Engineer: The surface this nanobody covers is a strand near the target's N-terminus, together with neighboring loops and helices. The target is an FBD domain-containing protein from sunflower, Helianthus annuus.

Target sequence: MMIVRIWFTQAFNRIHDFNMPVFPNLIDFYIGLDVFRGWSMLPTFFNKMPNLEHITFLDGFLRFPHAQHTFTMRWNPPVEVPPCLRFKMKKIIIVNRETITPKELKLIRYLLKHANHLEILTMNAHKIDPKRREQVLKFYRASKSCQIEFV

Starting nanobody: QVQLVESGGGLVQAGGSLRLSCAASGRTSSISTMGWFRQAQGKEREFVATIILSLKMTYYTNSVKGRFTISRDDATNTVYLQMNSLKPEDTAIYYCAAIASSDNFLSTDEEMYDYWGQGTQVTVSS

Predicted starting complex, target first:
């Protein structure tokens, strides 16, 4: 089993500014620090990880507790659904230290719609807005067996 | 417990090339990421380029993209910055820096870098 853990501490909002090799044997990927900063880069990561089965979205790594990470990000879904999402993705974990944002809802909706083999999506939310929880539970799920957990 | 030593700086005419080297020694097995920062006289130190060693995953500041290439020697913890098409505004002290972590960090924030070299002067004349 191959596991790669990558943390980002800066906004990466341009896909061509980033150079990454293909990881055909990567099964489990942890992407940390700033899901909102890296959302525009997610299709690139998925396309470089064609056999990815598990992804964990981690909250930021705070080595400097006074740092602020206030960003405005646009997320545009890719023209083509990444192969790992269509054919391989089984488990998604979203570690969230705050309430679910509207931008995070767009990502969750996209993942549930296109991950045809997803078995479980887990959200680690400490403060769950009942309205947001209800919204996620009502999203269309491409995978018939997909379970959604709030922990 | 990690020492970084830069080399390869000097004087070059605009349009020329230089290759900077950064050799890491000491407890280098804990280094996940190496990068280059630069400080022009009278300015704040700024990010130039970084590489995650095990993944060879790179990122560049916009002003050097296409002109500078960061790379590593597979056999050592030596990182290079190939600097082509140099401009007078590239004149600065160039610092090598490293992140010590069991995780892979891609960062342009100097605060994330645990170890720093002494710097090497690059001067680009017009």
């Amino acid at each position: 089993m191959m596991i790669v853990r990558i943390w980002f501490t800066q906004a990466f909002n341009r896909i061509h500014d980033f150079n990454m090799p293909v990881f055909p044997n990567l099964i489990d990927f942890y992407i940390g620090l700033d899901v909102f900063r890296g959302w525009s880069m997610l299709p690139t990561f998925f396309n470089k990880m064609p056999n990815l089965e598990h992804i964990t979205f981690l909250d930021g790594f705070l080595r400097f507790p006074h740092a602020q990470h206030t960003f405005t990000m646009r997320w545009n879904p890719p023209v083509e659904v990444p192969p790992c999402l269509r054919f391989k993705m089984k488990k998604i974990i979203i570690v969230n230290r705050e309430t679910i944002t509207p931008k995070e809802l767009k990502l969750i909706r996209y993942l549930l719609k296109h991950a045809n083999h997803l078995e479980i999506l887990t959200m680690n939310a400490h403060k769950i807005d009942p309205k947001r929880r209800e919204q996620v539970l009502k999203f269309y799920r491409a995978s018939k067996s997909c379970q959604i957990e709030f922990v | 417990q990690v020492q970084l030593v830069e080399s390869g700086g000097g004087l070059v005419q605009a349009g020329g090339s230089l290759r900077l080297s950064c050799a890491a020694s000491g407890r280098t097995s804990s280094i996940s990421t190496m990068g280059w920062f630069r400080q022009a006289q009278g300015k704040e130190r700024e990010f130039v380029a970084t590489i995650i060693l095990s993944l060879k995953m790179t990122y560049y500041t916009n002003s050097v993209k296409g002109r500078f290439t960061i790379s590593r020697d597979d056999a050592t913890n030596t990182v290079y910055l190939q600097m082509n098409s140099l401009k007078p505004e590239d004149t600065a002290i160039y610092y090598c820096a490293a992140i010590a972590s069991s995780d892979n960090f891609l960062s342009t924030d100097e605060e994330m870098y645990d170890y720093w070299g002494q710097g090497t002067q690059v001067t680009v004349s017009s």

Analyst: The structures and outcomes here are all predictions, and real binding may differ. Numbering runs sequentially along each chain, without an antibody scheme. The binder's CDR3 loop pairs backbone to backbone with target Arg5 and Trp7, while CDR2 covers a hydrophobic patch that includes target Phe8 and Phe18.

Engineer: Binder Asp109, in CDR3, hydrogen-bonds to target Gln10. Does Asp109Val weaken binding relative to the parent, meaning the best design so far?

Analyst: Yes, it is predicted to. No reliable pose emerges, and valine's inability to make that hydrogen bond is only a possible reason.

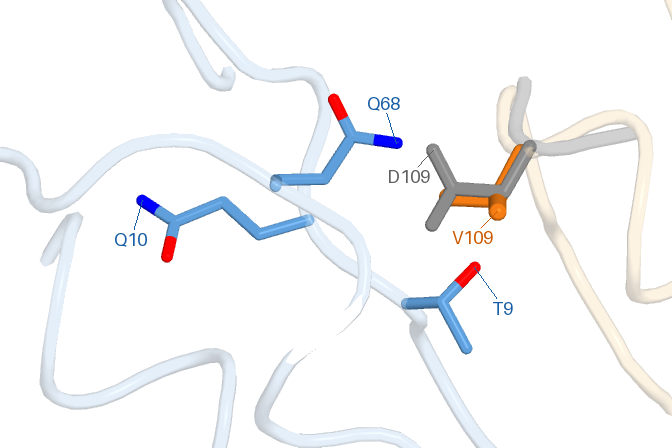
Asp109Val, with the old side chain gray, the new one orange, and target Thr9, Gln10 and Gln68 blue. Only one of the repeated predictions is pictured each time, with dashes for its possible hydrogen bonds; the text counts only contacts that most of the models share.

Engineer: Binder Asn104 pairs with target Arg5 and Trp7 and touches Ile6. Does Asn104Thr give the target a stronger partner?

Analyst: Yes, a stronger one in the prediction, and it becomes the parent. Threonine keeps the pairing and touches target Val4 as well as Ile6. Its branched side chain favors strand geometry, which may help. Binder Asp109 loses its hydrogen bond to target Gln10, so that bond seems dispensable.

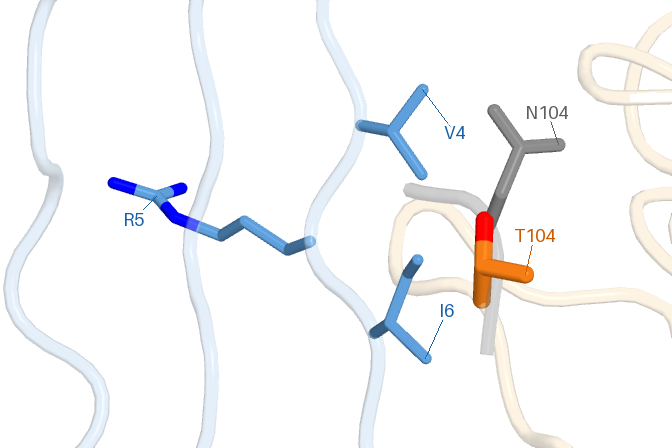
Asn104Thr beside target Val4, Arg5 and Ile6.

Engineer: In CDR2, Leu55 rests against target Met2, Val4, Ile6 and Phe45. With Leu55Ser, should we expect improvement?

Analyst: No, expect a large decline. The binder has no dependable placement, probably because small, polar serine leaves those hydrophobic residues uncovered.

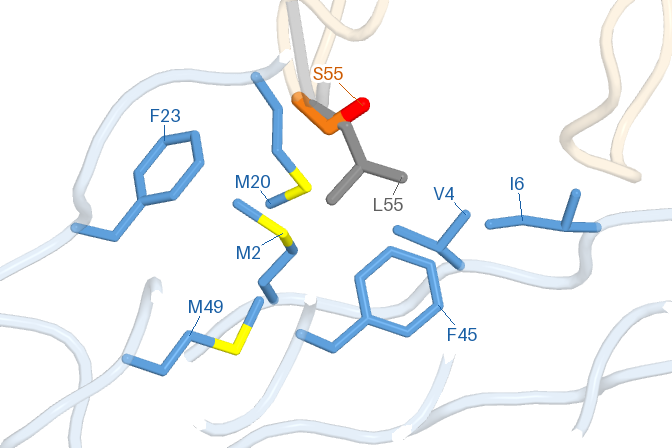
Leu55Ser laid onto the parent's pose, near target Met2, Val4, Ile6 and Phe45.

Engineer: Binder Tyr59 lies against target Phe12, Asp17 and Phe18. Binder Asp103 contacts target Arg5 and Trp7 and forms a salt bridge with Arg63. Is Tyr59Lys+Asp103Leu likely to hurt?

Analyst: Yes, it is predicted to hurt badly, leaving the arrangement uncertain. Lost aromatic packing, the lost charge pair or both could be responsible.

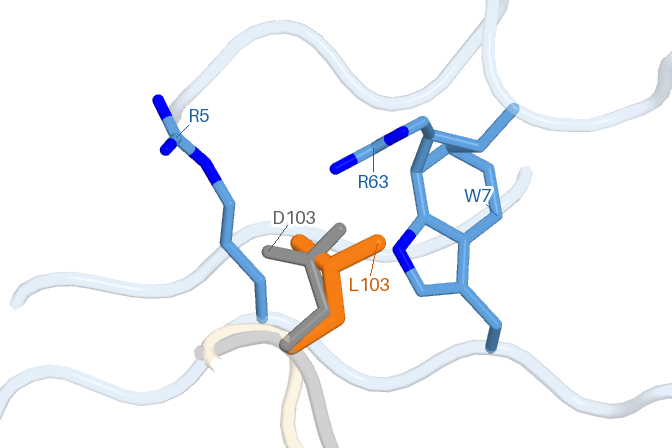
Asp103Leu laid onto the parent's pose, with target Arg5, Trp7 and Arg63.

Engineer: Ile52 in CDR2 only grazes target Ile6. Is Ile52Ser better, worse or the same as the parent?

Analyst: Far worse in the model, with no settled pose. So slight a contact doesn't explain that; perhaps isoleucine supports the loop's shape.

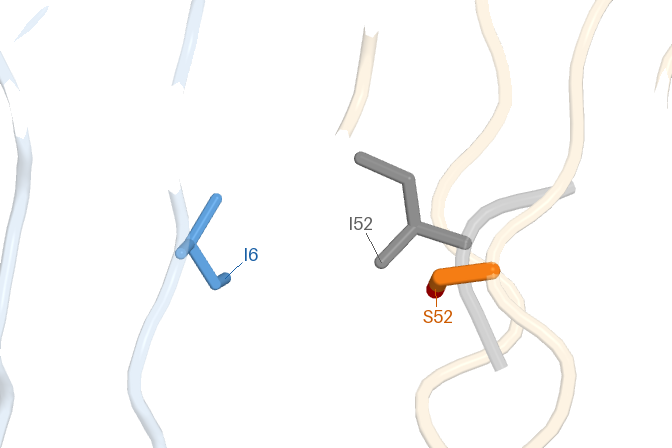
Ile52Ser next to target Ile6.

Engineer: Phe105 in CDR3 leans on target Trp7 and Thr9. Does Phe105Leu weaken binding?

Analyst: Yes, predicted binding weakens, and the docking is unclear. Leucine is still hydrophobic, so the broad, flat ring may be what suits the target's tryptophan.

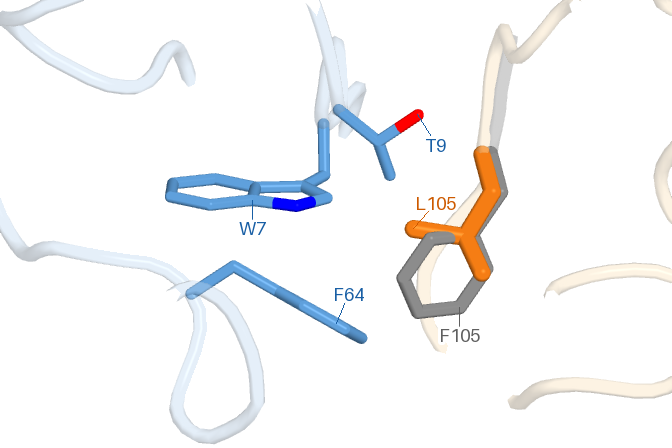
Phe105Leu with target Trp7, Thr9 and Phe64.

Engineer: Binder Thr104 pairs with the target strand and touches its Val4 and Ile6. Does Thr104Phe make a stronger partner?

Analyst: No, a much weaker one is predicted, without a convincing pose. The ring is probably too bulky where the backbones run so close together.

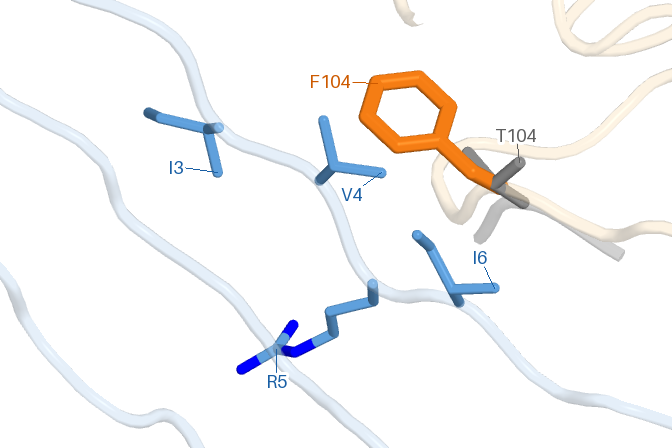
Thr104Phe laid onto the parent's pose, along target Ile3 to Ile6.

Engineer: Binder Leu106 makes a backbone hydrogen bond with target Trp7 and sits against Phe8, Phe12 and Phe18. Should we expect Leu106Val to improve the binder?

Analyst: Yes, improvement is expected, and this is the new parent. Valine keeps those contacts, adds target Ile6 and extends the backbone pairing to Thr9. A shorter, strand-favoring side chain may let the backbones fit more closely. Elsewhere, binder Asn62 gains a hydrogen bond to target Arg14.

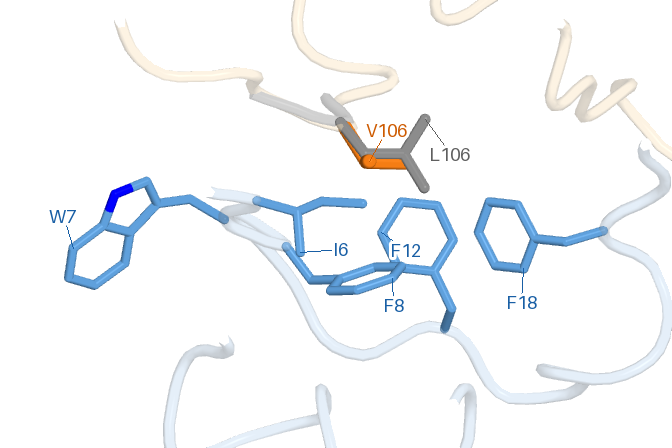
Leu106Val among target Ile6, Trp7, Phe8, Phe12 and Phe18.

Engineer: Tyr59 in CDR2 still covers target Phe12, Asp17 and Phe18. Is Tyr59Asp likely to hurt the interaction?

Analyst: Yes, severely, according to the prediction, which finds no trustworthy pose. The mutation removes the ring and would put a negative charge near target Asp17, both plausible costs. Ring loss would also fit the earlier design with lysine here.

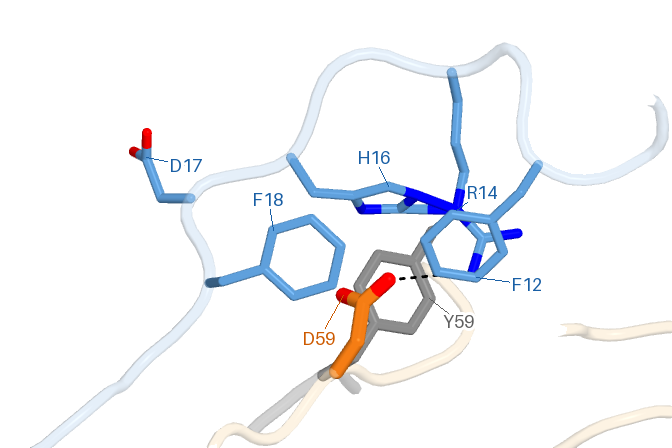
Tyr59Asp near target Phe12, Asp17 and Phe18.

Engineer: Binder Leu55 now touches target Met2, Val4 and Phe45, and binder Phe105 touches target Trp7 and Thr9. Is Leu55Asp+Phe105Gln better, worse or the same?

Analyst: Far worse, as modelled, with no clear binding arrangement. Both mutations make hydrophobic contacts polar, a likely cause, though their shares can't be separated.

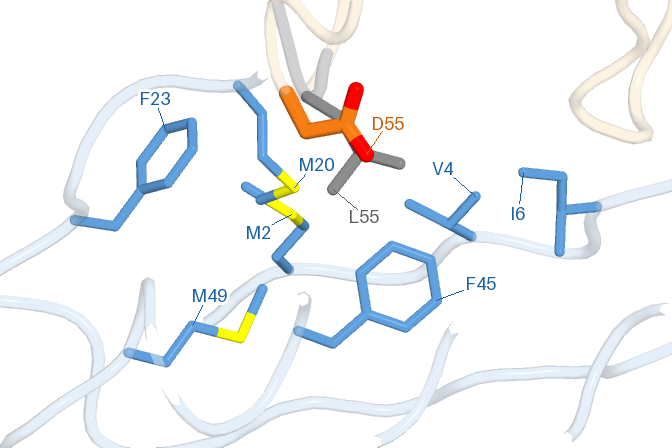
Leu55Asp laid onto the parent's pose, near target Met2, Val4 and Phe45.

Engineer: Ser54 in CDR2 brushes target Met2, Val4 and Phe23, while binder Thr104 pairs with target Arg5 and Trp7. Does Ser54Gly+Thr104Ile weaken binding?

Analyst: Yes, the model says it does. Glycine still skims target Met2 and Phe23, and isoleucine keeps the pairing and contacts Val4 and Ile6. These contacts don't explain the decline; glycine's flexibility or isoleucine's bulk might.

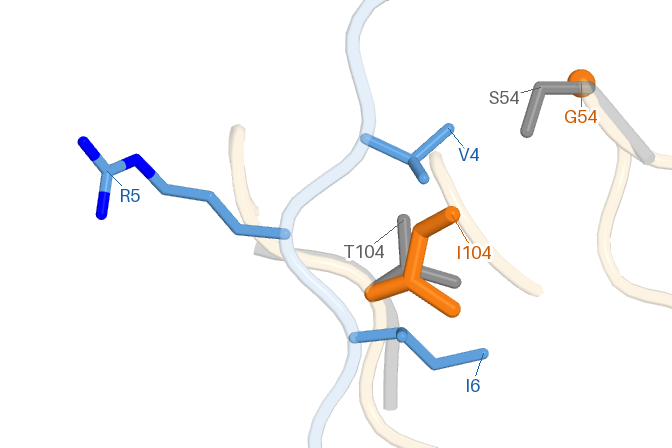
Thr104Ile, from Ser54Gly+Thr104Ile, with target Val4, Arg5 and Ile6.

Engineer: Binder Ser54 has those same faint contacts, and Met112 in CDR3 touches target Thr9. Does Ser54Leu+Met112Lys give the target a stronger partner?

Analyst: Yes, a stronger one is predicted, and both mutations carry forward. Leucine settles against target Met2, and lysine keeps the contact with Thr9. Firmer hydrophobic packing is a plausible reason, but neither mutation can be credited alone.

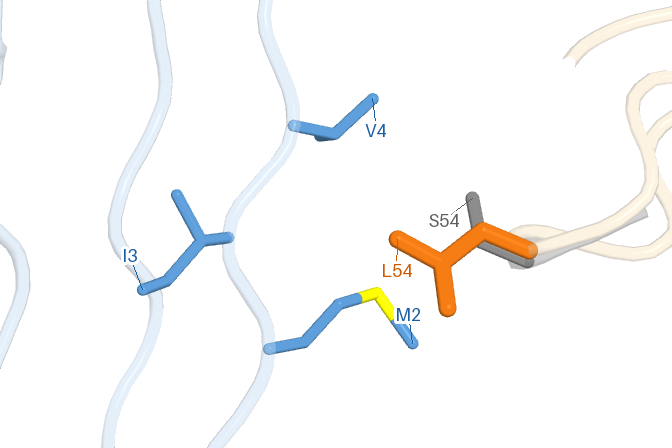
Ser54Leu beside target Met2, Ile3 and Val4.

Engineer: Thr108 in CDR3 hydrogen-bonds to target Gln10 and rests on Phe12. Should we expect improvement from Thr108Gly?

Analyst: No, expect no meaningful change, so the parent keeps threonine. Glycine only grazes target Phe12, but binder Phe47, Leu55 and Tyr59 gain contacts with target Phe12, Met20 and Ile15, respectively, which may compensate.

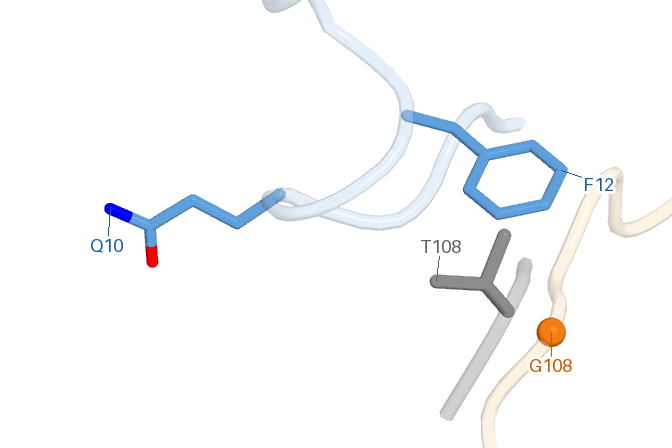
Thr108Gly with target Gln10 and Phe12.

Engineer: Met57 in CDR2 nestles against target Phe8, Phe18 and Met20. Is Met57Ser likely to hurt?

Analyst: Yes, a large loss is predicted, and the binder's position becomes uncertain. Serine is presumably too short and polar to fill that hydrophobic patch.

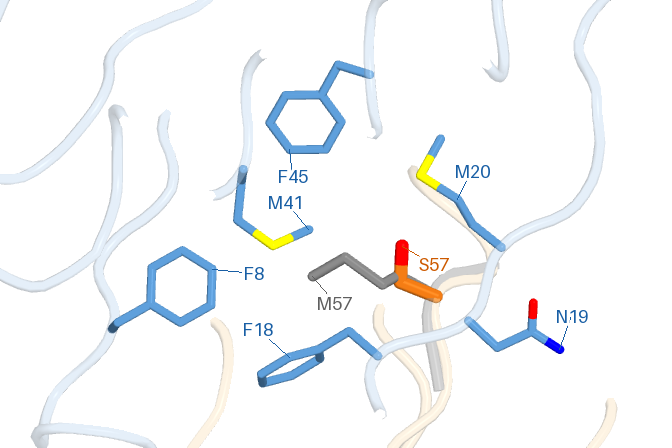
Met57Ser laid onto the parent's pose, among target Phe8, Phe18, Met20 and Phe45.

Engineer: Binder Leu54 touches target Met2, and binder Thr104 touches target Val4 while pairing with the strand. Is Leu54Tyr+Thr104Ile better, worse or the same?

Analyst: Far worse, by prediction. Tyrosine makes only glancing contact with target Met2 and Phe23, while isoleucine keeps the pairing and adds Ile6. Binder Asp103 loses its salt bridge to target Arg63, and binder Thr108 a backbone hydrogen bond to target Gln10. Both designs containing Ile104 decline, which casts suspicion on it, but each also changes position 54.

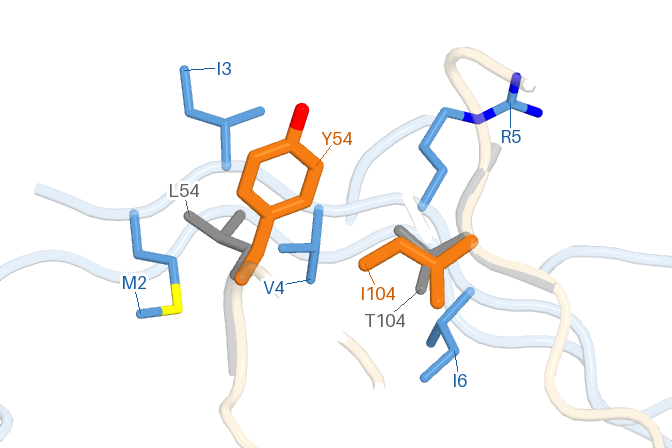
Leu54Tyr+Thr104Ile along target Met2 to Ile6.

Engineer: Binder Leu55 contacts target Met2 and Phe45, and Ser107 in CDR3 hydrogen-bonds to target Thr9 and Gln10. Does Leu55Tyr+Ser107Asn weaken binding?

Analyst: Yes, predicted binding falls sharply, with no credible pose. Tyrosine may crowd the leucine's site, or asparagine may disturb the serine's hydrogen bonds.

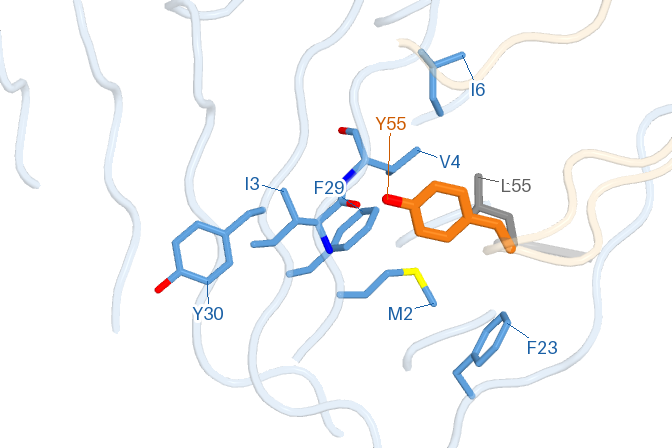
Leu55Tyr laid onto the parent's pose, near target Met2, Val4, Ile6 and Phe23.

Engineer: Which design comes out best overall?

Analyst: Ser54Leu+Asn104Thr+Leu106Val+Met112Lys. It is predicted to bind far better than the start, with moderate confidence in its interface.

Final sequence: QVQLVESGGGLVQAGGSLRLSCAASGRTSSISTMGWFRQAQGKEREFVATIILLLKMTYYTNSVKGRFTISRDDATNTVYLQMNSLKPEDTAIYYCAAIASSDTFVSTDEEKYDYWGQGTQVTVSS

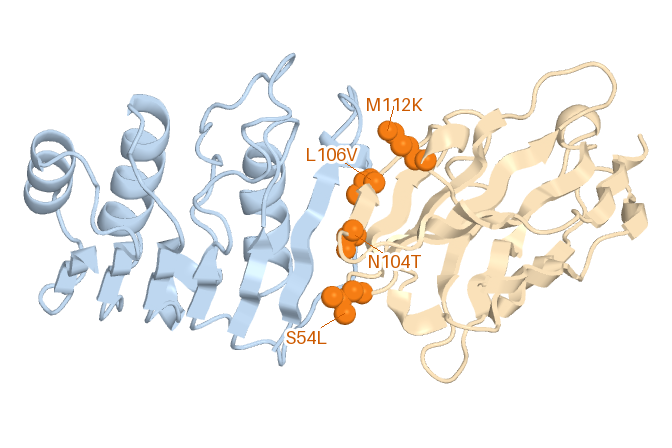
The final complex, with the target pale blue, the binder pale orange and the side chains that differ from the start as orange spheres.

Engineer: What does this target want from a binder?

Analyst: The predictions favor a CDR3 that pairs with the target strand through compact, branched residues, threonine at 104 and valine at 106, with an aromatic ring at 105 against target Trp7. In CDR2 they favor Leu55, Met57 and Tyr59 over the hydrophobic patch, and Ile52 despite its slight contact. Binder Leu54 and Lys112 are supported only as a pair.

Around that core, binder Lys65 and Asp103 form salt bridges with target Asp17 and Arg63, though neither is tested alone. Binder position 108 tolerates glycine, while 109 prefers aspartate to valine. The predictions argue against serine at binder positions 52, 55 and 57, aspartate at 59, losing the ring at 105 and adding one at 104.